A nanobody against phosphoglycolate phosphatase

The target, phosphoglycolate phosphatase from Pseudomonadota: MTFLAALFDLDGTLLDSLDDLADAVNATRADDGRPALARTVIEAYVGKGTDHLVARSLEHDAPGSRLTPDEIRRAVRRFGDHYRELSGNKAAPYPGVIEGLAAFRDQGLKMAVVTNKATEFTVPLLRRVGLDEFFQCLVCGDTCPRRKPDPMPFLHACALLGVEPGQALAVGDSINDAQGARAAGITVLAVPYGYRGGLDVRALPVDGIVPSIEGAARWAAQHQEPSLP

The starting nanobody: QVQLVESGGGLVQAGGSLRLSCAASGFTSSNYMMTWYRQAPGKEREWVAAIIGKKGYTHYADSVKGRFTISRDNAKNTVYLQMNSLKPEDTAVYYCNVDLTERLGYVEEYWGQGTQVTVSA

The two are predicted to dock like this:
């Protein structure tokens, strides 16, 4: 295989961002006088987009109820007000992330983020944690008509980077990454430390499990075919 | 610079067909995701179809799957939407769109001015 690009999930893959998300969710709940949710409850709602995170977190108190679209929009606005202040306070790259991104860059791979997180939260977070300079493009939760696990965000990222799906390597932490990348025809690796809501990483339909982003860069180097002269 | 120009709209009876064109200039359309959206009066704009990258991966909204076909002619830098078995519910202004995201989520979205499709009962 010849890899020319690497595509990364953000929350639970590059960044340990759950505490900031939980703080913003719980601030949004406090606006309505609701008790805080445990971190583990909020973790189960991460990965399917901001609207999903907020809606499920508010619907938690009355299982089976559904917020109206207008209620969701208002709640997402309130969440956004809190999260703009809280995002990046506790979030940090996982061990091996900076080293791994540098190693992918040194191998000559183009790099993109592919996340279900909205653009308005993704861009400031990457800048605040100092990872923004590694990536040539971002595909966020509102960039495409479809989100992961649909392959469309992955195919769009490949198009923006000027590579074919067979020349790309995806790295993620959840079933959304595994399903989306495989449906796009992209080689996909999983890290074990992310947000899966209790699903074992070994249950993911991936091409490999690596301990870190640095481990993913080593995996890529070991599975590269020799360059042409 | 970047321009998208839609054409091919018109009035058609239910069950009829139309082909829309989106002529692109200022960029190579086969390198990106080219998308059709539509907006009916009093409704929010909705996604219809997309064609992505050099291999031309196609995607469709459930409401049009099996009736509409997105395609392109790379020599003319033009994307098409073939619309068959048209229904009054397909009445809308149809827009072509491209997203030229270059770095850090900075999005350069480009939209055409739209072409009207009217399907009479």
């Amino acid at each position: 295989m010849t890899f020319l690009a690497a595509l990364f999930d953000l929350d639970g893959t590059l960044l340990d961002s759950l505490d900031d998300l939980a703080d913003a969710v719980n601030a949004t709940r406090a606006d309505d006088g609701r008790p805080a949710l445990a971190r583990t409850v909020i973790e189960a709602y991460v990965g399917k987009g901001t609207d999903h995170l907020v809606a499920r977190s508010l619907e938690h108190d009355a299982p089976g109820s559904r917020l109206t679209p207008d209620e969701i929009r208002r709640a997402v606005r309130r969440f956004g007000d809190h999260y703009r202040e809280l995002s990046g306070n506790k979030a940090a790259p996982y061990p091996g992330v900076i080293e791994g991104l540098a190693a992918f860059r040194d191998q000559g791979l183009k790099m993109a983020v592919v996340t279900n997180k909205a653009t308005e939260f993704t861009v400031p977070l990457l800048r605040r944690v100092g990872l923004d300079e590694f990536f040539q493009c971002l595909v966020c939760g509102d960039t495409c008509p479809r989100r992961k696990p649909d392959p469309m965000p992955f195919l769009h990222a490949c198009a923006l980077l000027g590579v074919e799906p067979g020349q790309a390597l995806a790295v993620g932490d959840s079933i959304n990454d595994a399903q989306g990348a495989r449906a796009a025809g992209i080689t996909v690796l999983a890290v074990p430390y992310g947000y899966r809501g209790g699903l074992d990483v070994r249950a993911l339909p991936v091409d490999g499990i690596v301990p870190s982003i640095e481990g993913a860069a080593r995996w890529a180097a070991q599975h590269q075919e020799p360059s042409l002269p | 610079q970047v321009q998208l120009v839609e054409s091919g709209g018109g009035l058609v009876q239910a069950g009829g067909s139309l082909r829309l064109s989106c002529a692109a200039s200022g960029f190579t359309s086969s390198n990106y995701m080219m998308t059709w959206y539509r907006q009916a009066p009093g409704k929010e704009r909705e996604w219809v179809a997309a064609i992505i990258g050099k291999k031309g991966y196609t995607h469709y909204a459930d409401s049009v799957k099996g009736r509409f076909t997105i395609s392109r002619d790379n020599a003319k830098n033009t994307v098409y939407l073939q619309m068959n078995s048209l229904k009054p519910e397909d009445t809308a202004v149809y827009y072509c769109n491209v997203d030229l995201t270059e770095r850090l989520g900075y999005v350069e979205e480009y939209w055409g001015q739209g072409t009207q499709v009217t399907v009479s009962a």

The site spans helices, loops and a short strand of the target. At the start, binder Met33, Trp47 and His59 gather around target Met152, CDR2 lies against target Leu155, Glu164 and Pro165, and CDR3 reaches target Gln136 and Leu138. Numbering is sequential along each chain, not by an antibody scheme. All structures and outcomes here are a prediction model's reading of the interface, with nothing measured in a lab.

The first variant carries K54D in CDR2, replacing a lysine that only grazes target Glu164. It is a poorer predicted binder than the starting design, which remains the parent, the design that further mutations are made on. The variant cannot be placed reliably on the target. Repulsion between the new aspartate and Glu164 is a possible cause.

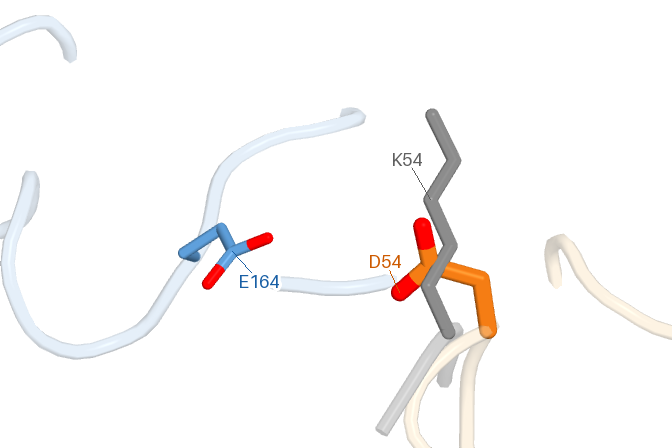
K54D beside target Glu164, with the old side chain in gray, the new one in orange and the target in blue. Only one of the repeated predictions is pictured each time, with dashes for its possible hydrogen bonds; only those that persist from model to model count as bonds in the text.

In CDR3, L104V shortens a leucine that rests against target Asp132 and Leu138. This variant ranks higher and becomes the parent. Valine keeps the position nonpolar and touches the same residues, so the contacts do not explain the gain.

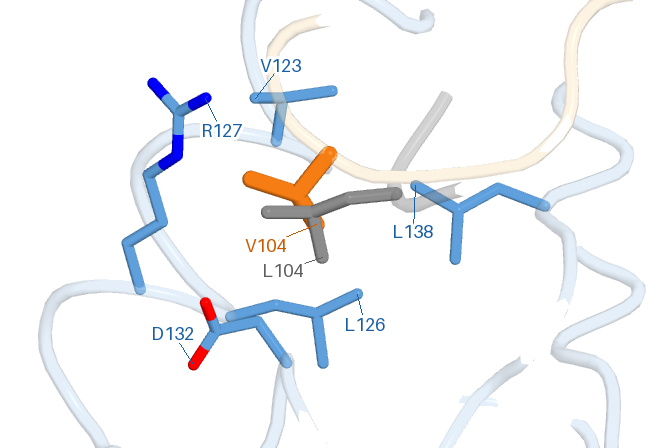
L104V among target Val123, Leu126, Arg127, Asp132 and Leu138.

V104E then puts an acid in place of that valine, next to target Asp132 and Leu138. The modelled interaction gets much weaker, and Val104 stays. No dependable binding arrangement emerges. A carboxylate is probably ill suited to a spot bordered by another acid and a nonpolar side chain.

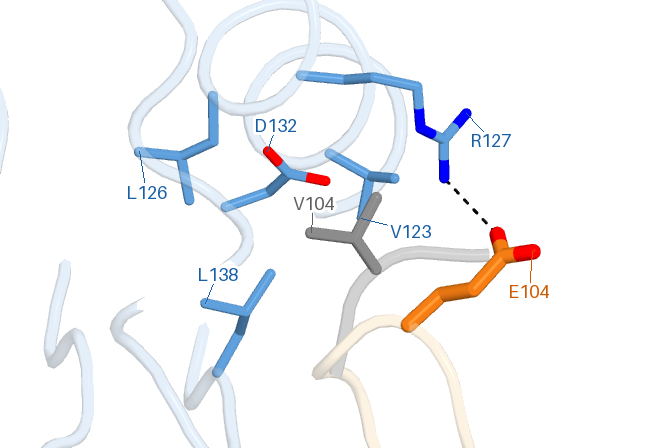
V104E with target Val123, Leu126, Arg127, Asp132 and Leu138.

The CDR1 mutation Y32L removes an aromatic ring that lies against target Leu160. It is predicted to diminish binding and is not kept. Leu32 makes only glancing contact with target Ala159, which suggests that the shorter side chain cannot reach the surface the ring covers.

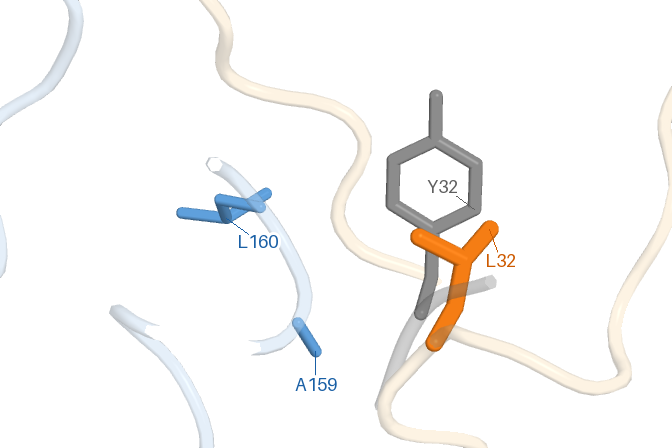
Y32L near target Ala159 and Leu160.

D99R reverses the charge of a CDR3 residue that just brushes target Thr143, His156 and Leu160. The result is a better predicted binder, and Arg99 is carried forward. The arginine settles against Thr143 and hydrogen bonds to its backbone. Its length and its ability to donate hydrogen bonds likely let it engage a carbonyl that aspartate cannot use.

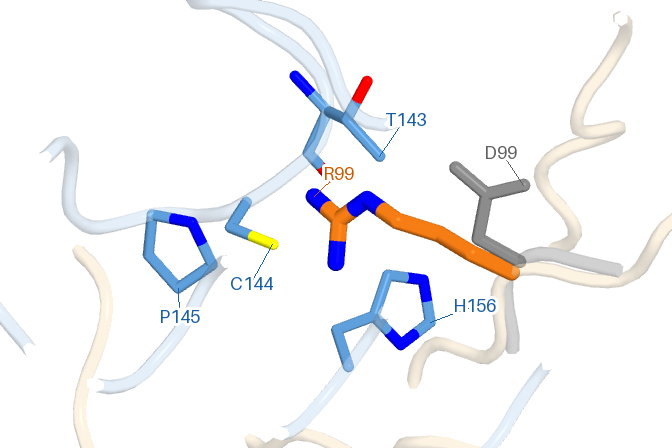
D99R with target Thr143, Cys144, Pro145 and His156.

G53R adds a long, charged side chain in CDR2, where glycine is barely in contact with target Ala159. The variant ranks lower, leaving the parent unchanged. Arg53 finds no lasting partner, while nearby contacts rearrange: binder Asn31 replaces Tyr32 against target Leu160, binder Ile52 meets target His156, and binder Lys55 trades packing for a salt bridge with target Glu164. The loop may depend on glycine's small size or flexibility.

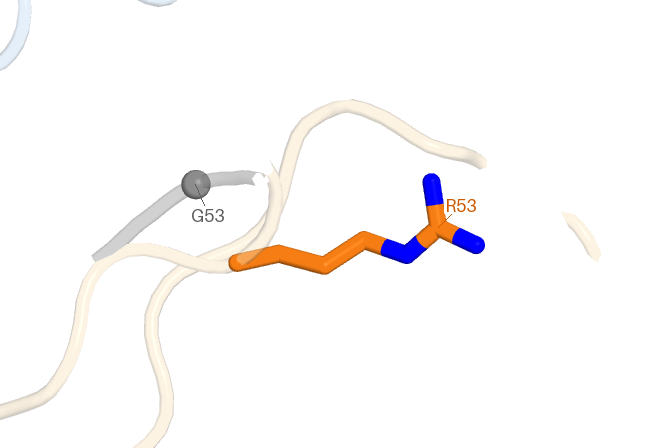
G53R, with the parent laid onto the variant's pose and no target residue close enough to draw.

The next variant combines Y57F with V104L, which restores the starting leucine. In the parent, Tyr57 lies on target Leu155 and Pro165, and Val104 by now only skims target Phe135 and Gln136. Together the mutations are predicted to boost binding greatly, and both pass into the parent.

The nanobody shifts on the target. Phe57 keeps the tyrosine's partners and adds target Cys158, Ala159 and Glu164, while Leu104 meets target Leu138. Binder Met33 and Tyr37 gain contact with target Pro145, and binder Asn31 takes over from Tyr32 at target Leu160. Losing the hydroxyl plausibly lets the ring sit more closely in a largely nonpolar patch, but neither mutation is tested alone on this parent, so the credit belongs to the pair.

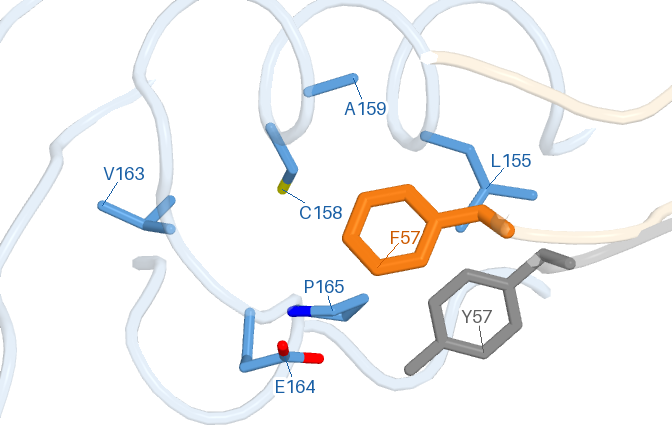
Y57F among target Leu155, Cys158, Ala159, Val163, Glu164 and Pro165.

M33Y places an aromatic ring in CDR1, where methionine nestles among target Cys144, Pro145, Met152 and His156. This is a far poorer predicted binder, so Met33 remains. Tyr33 hydrogen bonds to the backbone of target Thr143 and still touches Pro145 and His156, but it gives up Cys144 and Met152, and binder Phe57 loses target Cys158. A flexible, nonpolar chain seems to fit here in a way that a new hydrogen bond cannot make up for.

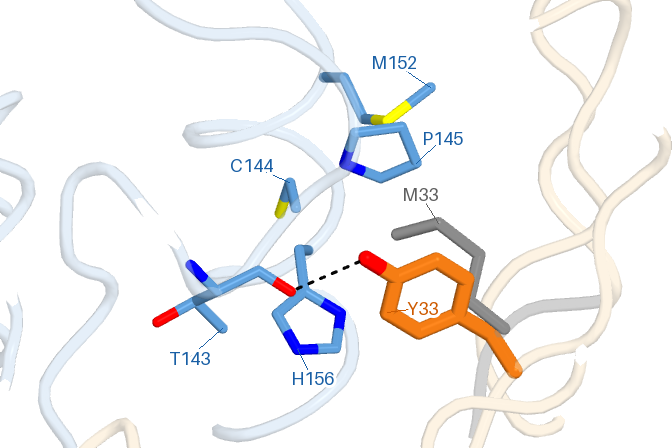
M33Y with target Thr143, Cys144, Pro145, Met152 and His156.

E102D shortens an acidic CDR3 residue that has no consistent contact with the target. The modelled interaction gets stronger, making this variant the new parent. Asp102 has no regular partner either. Elsewhere, binder Arg99 gains a hydrogen bond to the backbone of target Asp142, while binder Asn31, Thr101 and Arg103 stop packing against target Leu160, His156 and Gln136, respectively. The effect may come indirectly through the shape of the loop, though the contacts do not settle it.

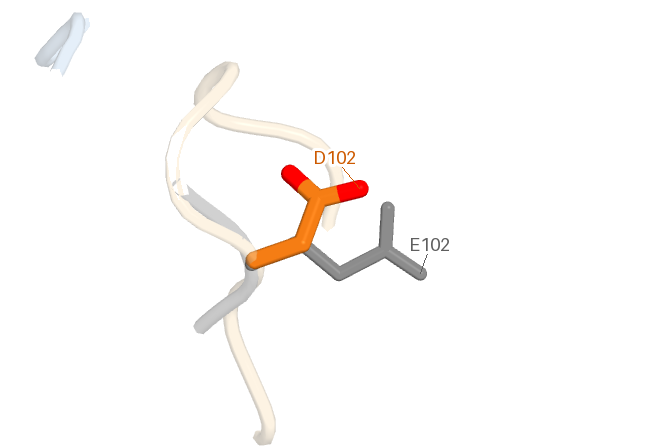
E102D, with no target residue near enough to be drawn.

H59W and R99Y together bring in large aromatic side chains. The parent's His59 hydrogen bonds to target Asp150 and sits against it, Pro151 and Met152. Its Arg99 bonds to the backbone of target Asp142 and Thr143 and leans on Pro145. The variant ranks far lower, and neither mutation is kept. Its placement is too uncertain for contacts to be read. Lost hydrogen bonds and added bulk are both plausible causes, and either position could be responsible.

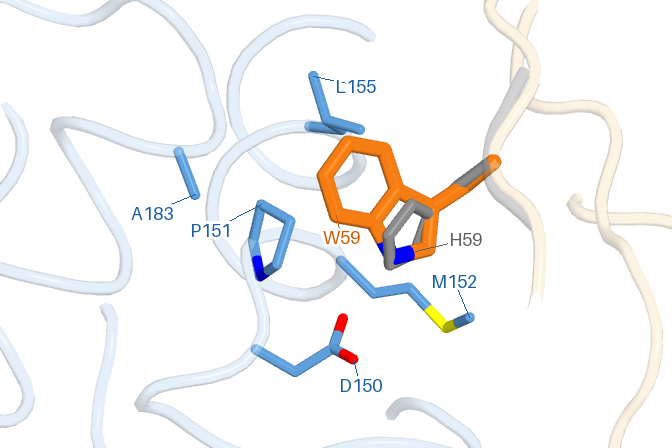
H59W, with the variant laid onto the parent's pose, near target Asp150, Pro151, Met152, Leu155 and Ala183.

K54N puts a neutral amide in place of a lysine that now has no stable hold on the target. Predicted binding is essentially unchanged, and the parent keeps Lys54. Asn54 is just as unengaged, although binder Ile52 picks up target Leu155 and binder Thr101 picks up target His156. The positive charge appears dispensable, so the earlier K54D result may reflect the added acid more than the missing lysine.

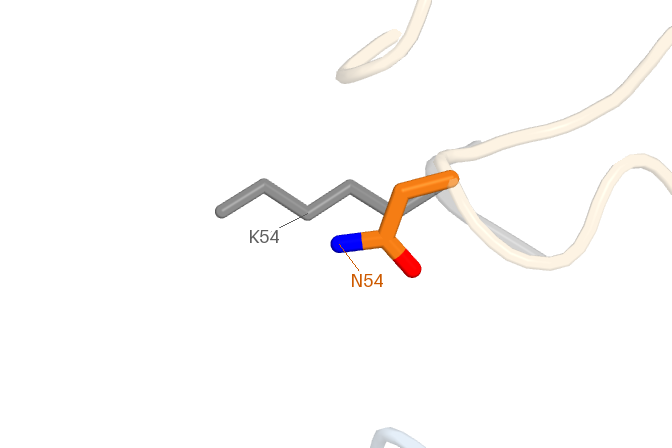
K54N, with no target residue within drawing distance.

Another variant pairs M33Q with R103W. Met33 contacts target Cys144, Pro145, Met152 and His156. Arg103 hydrogen bonds to the backbone of target Phe135 and Gln136, rests on Cys137 and pairs its own backbone with that of Leu138. The combination is predicted to diminish binding and is dropped.

Gln33 hydrogen bonds to target His156 and the Thr143 backbone but loses Pro145 and Met152. Trp103 keeps the backbone pairing and reaches target Leu160, while giving up arginine's other contacts. Among further changes, binder Tyr37 leaves target Pro145 and binder Leu104 leaves target Val123. Poorer nonpolar packing at position 33, the missing hydrogen bonds at 103, or both could account for the result.

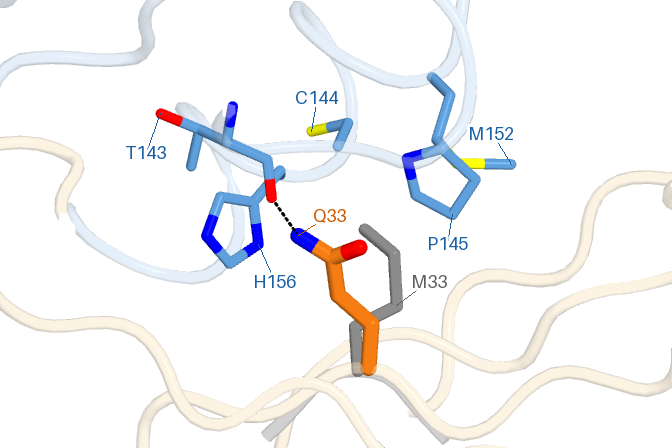
M33Q alongside target Thr143, Cys144, Pro145, Met152 and His156.

K55R and G105Q alter CDR2 and CDR3 at once. Lys55 runs along target Gly162, Val163 and Glu164, forming a salt bridge with the glutamate. The backbone of Gly105 hydrogen bonds to target Thr119, Thr143 and the backbone of Leu138. With these mutations the modelled interaction gets far weaker, and the parent stands.

The nanobody moves, and Arg55 retains only the salt bridge. Gln105 bonds to target Arg127 instead of glycine's partners, and binder Asp102 takes over the pairing with Leu138. Binder Met33 loses target Pro145, and binder Phe57 loses target Cys158 and Ala159. A side chain at position 105 may push CDR3 out of register with the target strand, but its effect cannot be separated from that of K55R.

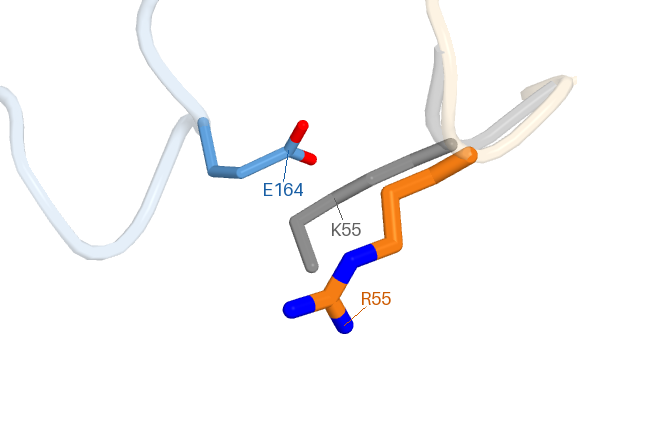
K55R beside target Glu164, with the parent laid onto the variant's pose.

F57I and L104M each exchange one nonpolar side chain for another. Phe57 covers target Leu155, Cys158, Ala159, Glu164 and Pro165, while Leu104 in this parent touches target Val123. The variant ranks lower and is set aside. Ile57 holds only Leu155 and Pro165, Met104 lies against target Leu138, and binder Lys55 slips off target Gly162 and Val163. Isoleucine probably fills the patch less well than a flat ring, although the methionine may contribute too.

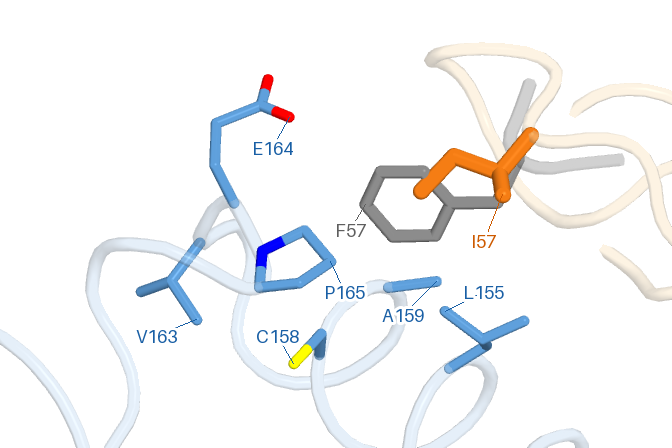
F57I with target Leu155, Cys158, Ala159, Val163, Glu164 and Pro165.

The best design overall is the parent produced by E102D. It differs from the start by Y57F, D99R and E102D, with position 104 back at leucine. It is a far better predicted binder than the starting nanobody, and its interface is modelled with confidence.

Its sequence: QVQLVESGGGLVQAGGSLRLSCAASGFTSSNYMMTWYRQAPGKEREWVAAIIGKKGFTHYADSVKGRFTISRDNAKNTVYLQMNSLKPEDTAVYYCNVRLTDRLGYVEEYWGQGTQVTVSA

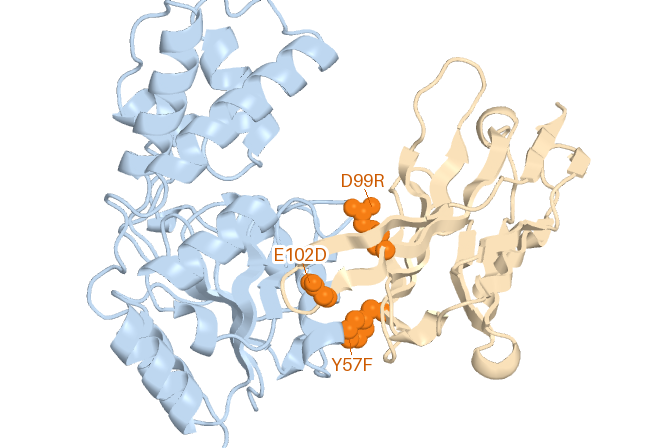
The final complex, with the target in pale blue, the binder in pale orange and the side chains changed by Y57F, D99R and E102D as orange spheres.

For this target, the predictions favor close nonpolar packing combined with hydrogen bonds to exposed backbone. The packing comes from a flexible methionine at binder position 33, joined by Tyr37 and Trp47 around target Pro145, and from a phenylalanine at 57 on the patch between target Leu155 and Pro165. Beside these, binder His59 and Lys55 offer polar partners to target Asp150 and Glu164. In CDR3, the favored design has an arginine at 99 for the backbone of target Asp142 and Thr143, a short acid at 102, and Arg103 and Gly105 along the target strand at Leu138. Nonpolar Leu104 and Tyr106 of the binder cover target Val123, and binder Val107 meets target Thr143. The preferences at 55, 57, 59, 103 and 105 rest on paired mutations and are less certain.

The predictions argue against acids at binder positions 54 and 104, tyrosine at 33, arginine in place of Gly53 and leucine in place of Tyr32. More tentatively, they disfavor glutamine at 33 or 105, and large aromatics in place of the hydrogen-bonding side chains at 59, 99 and 103.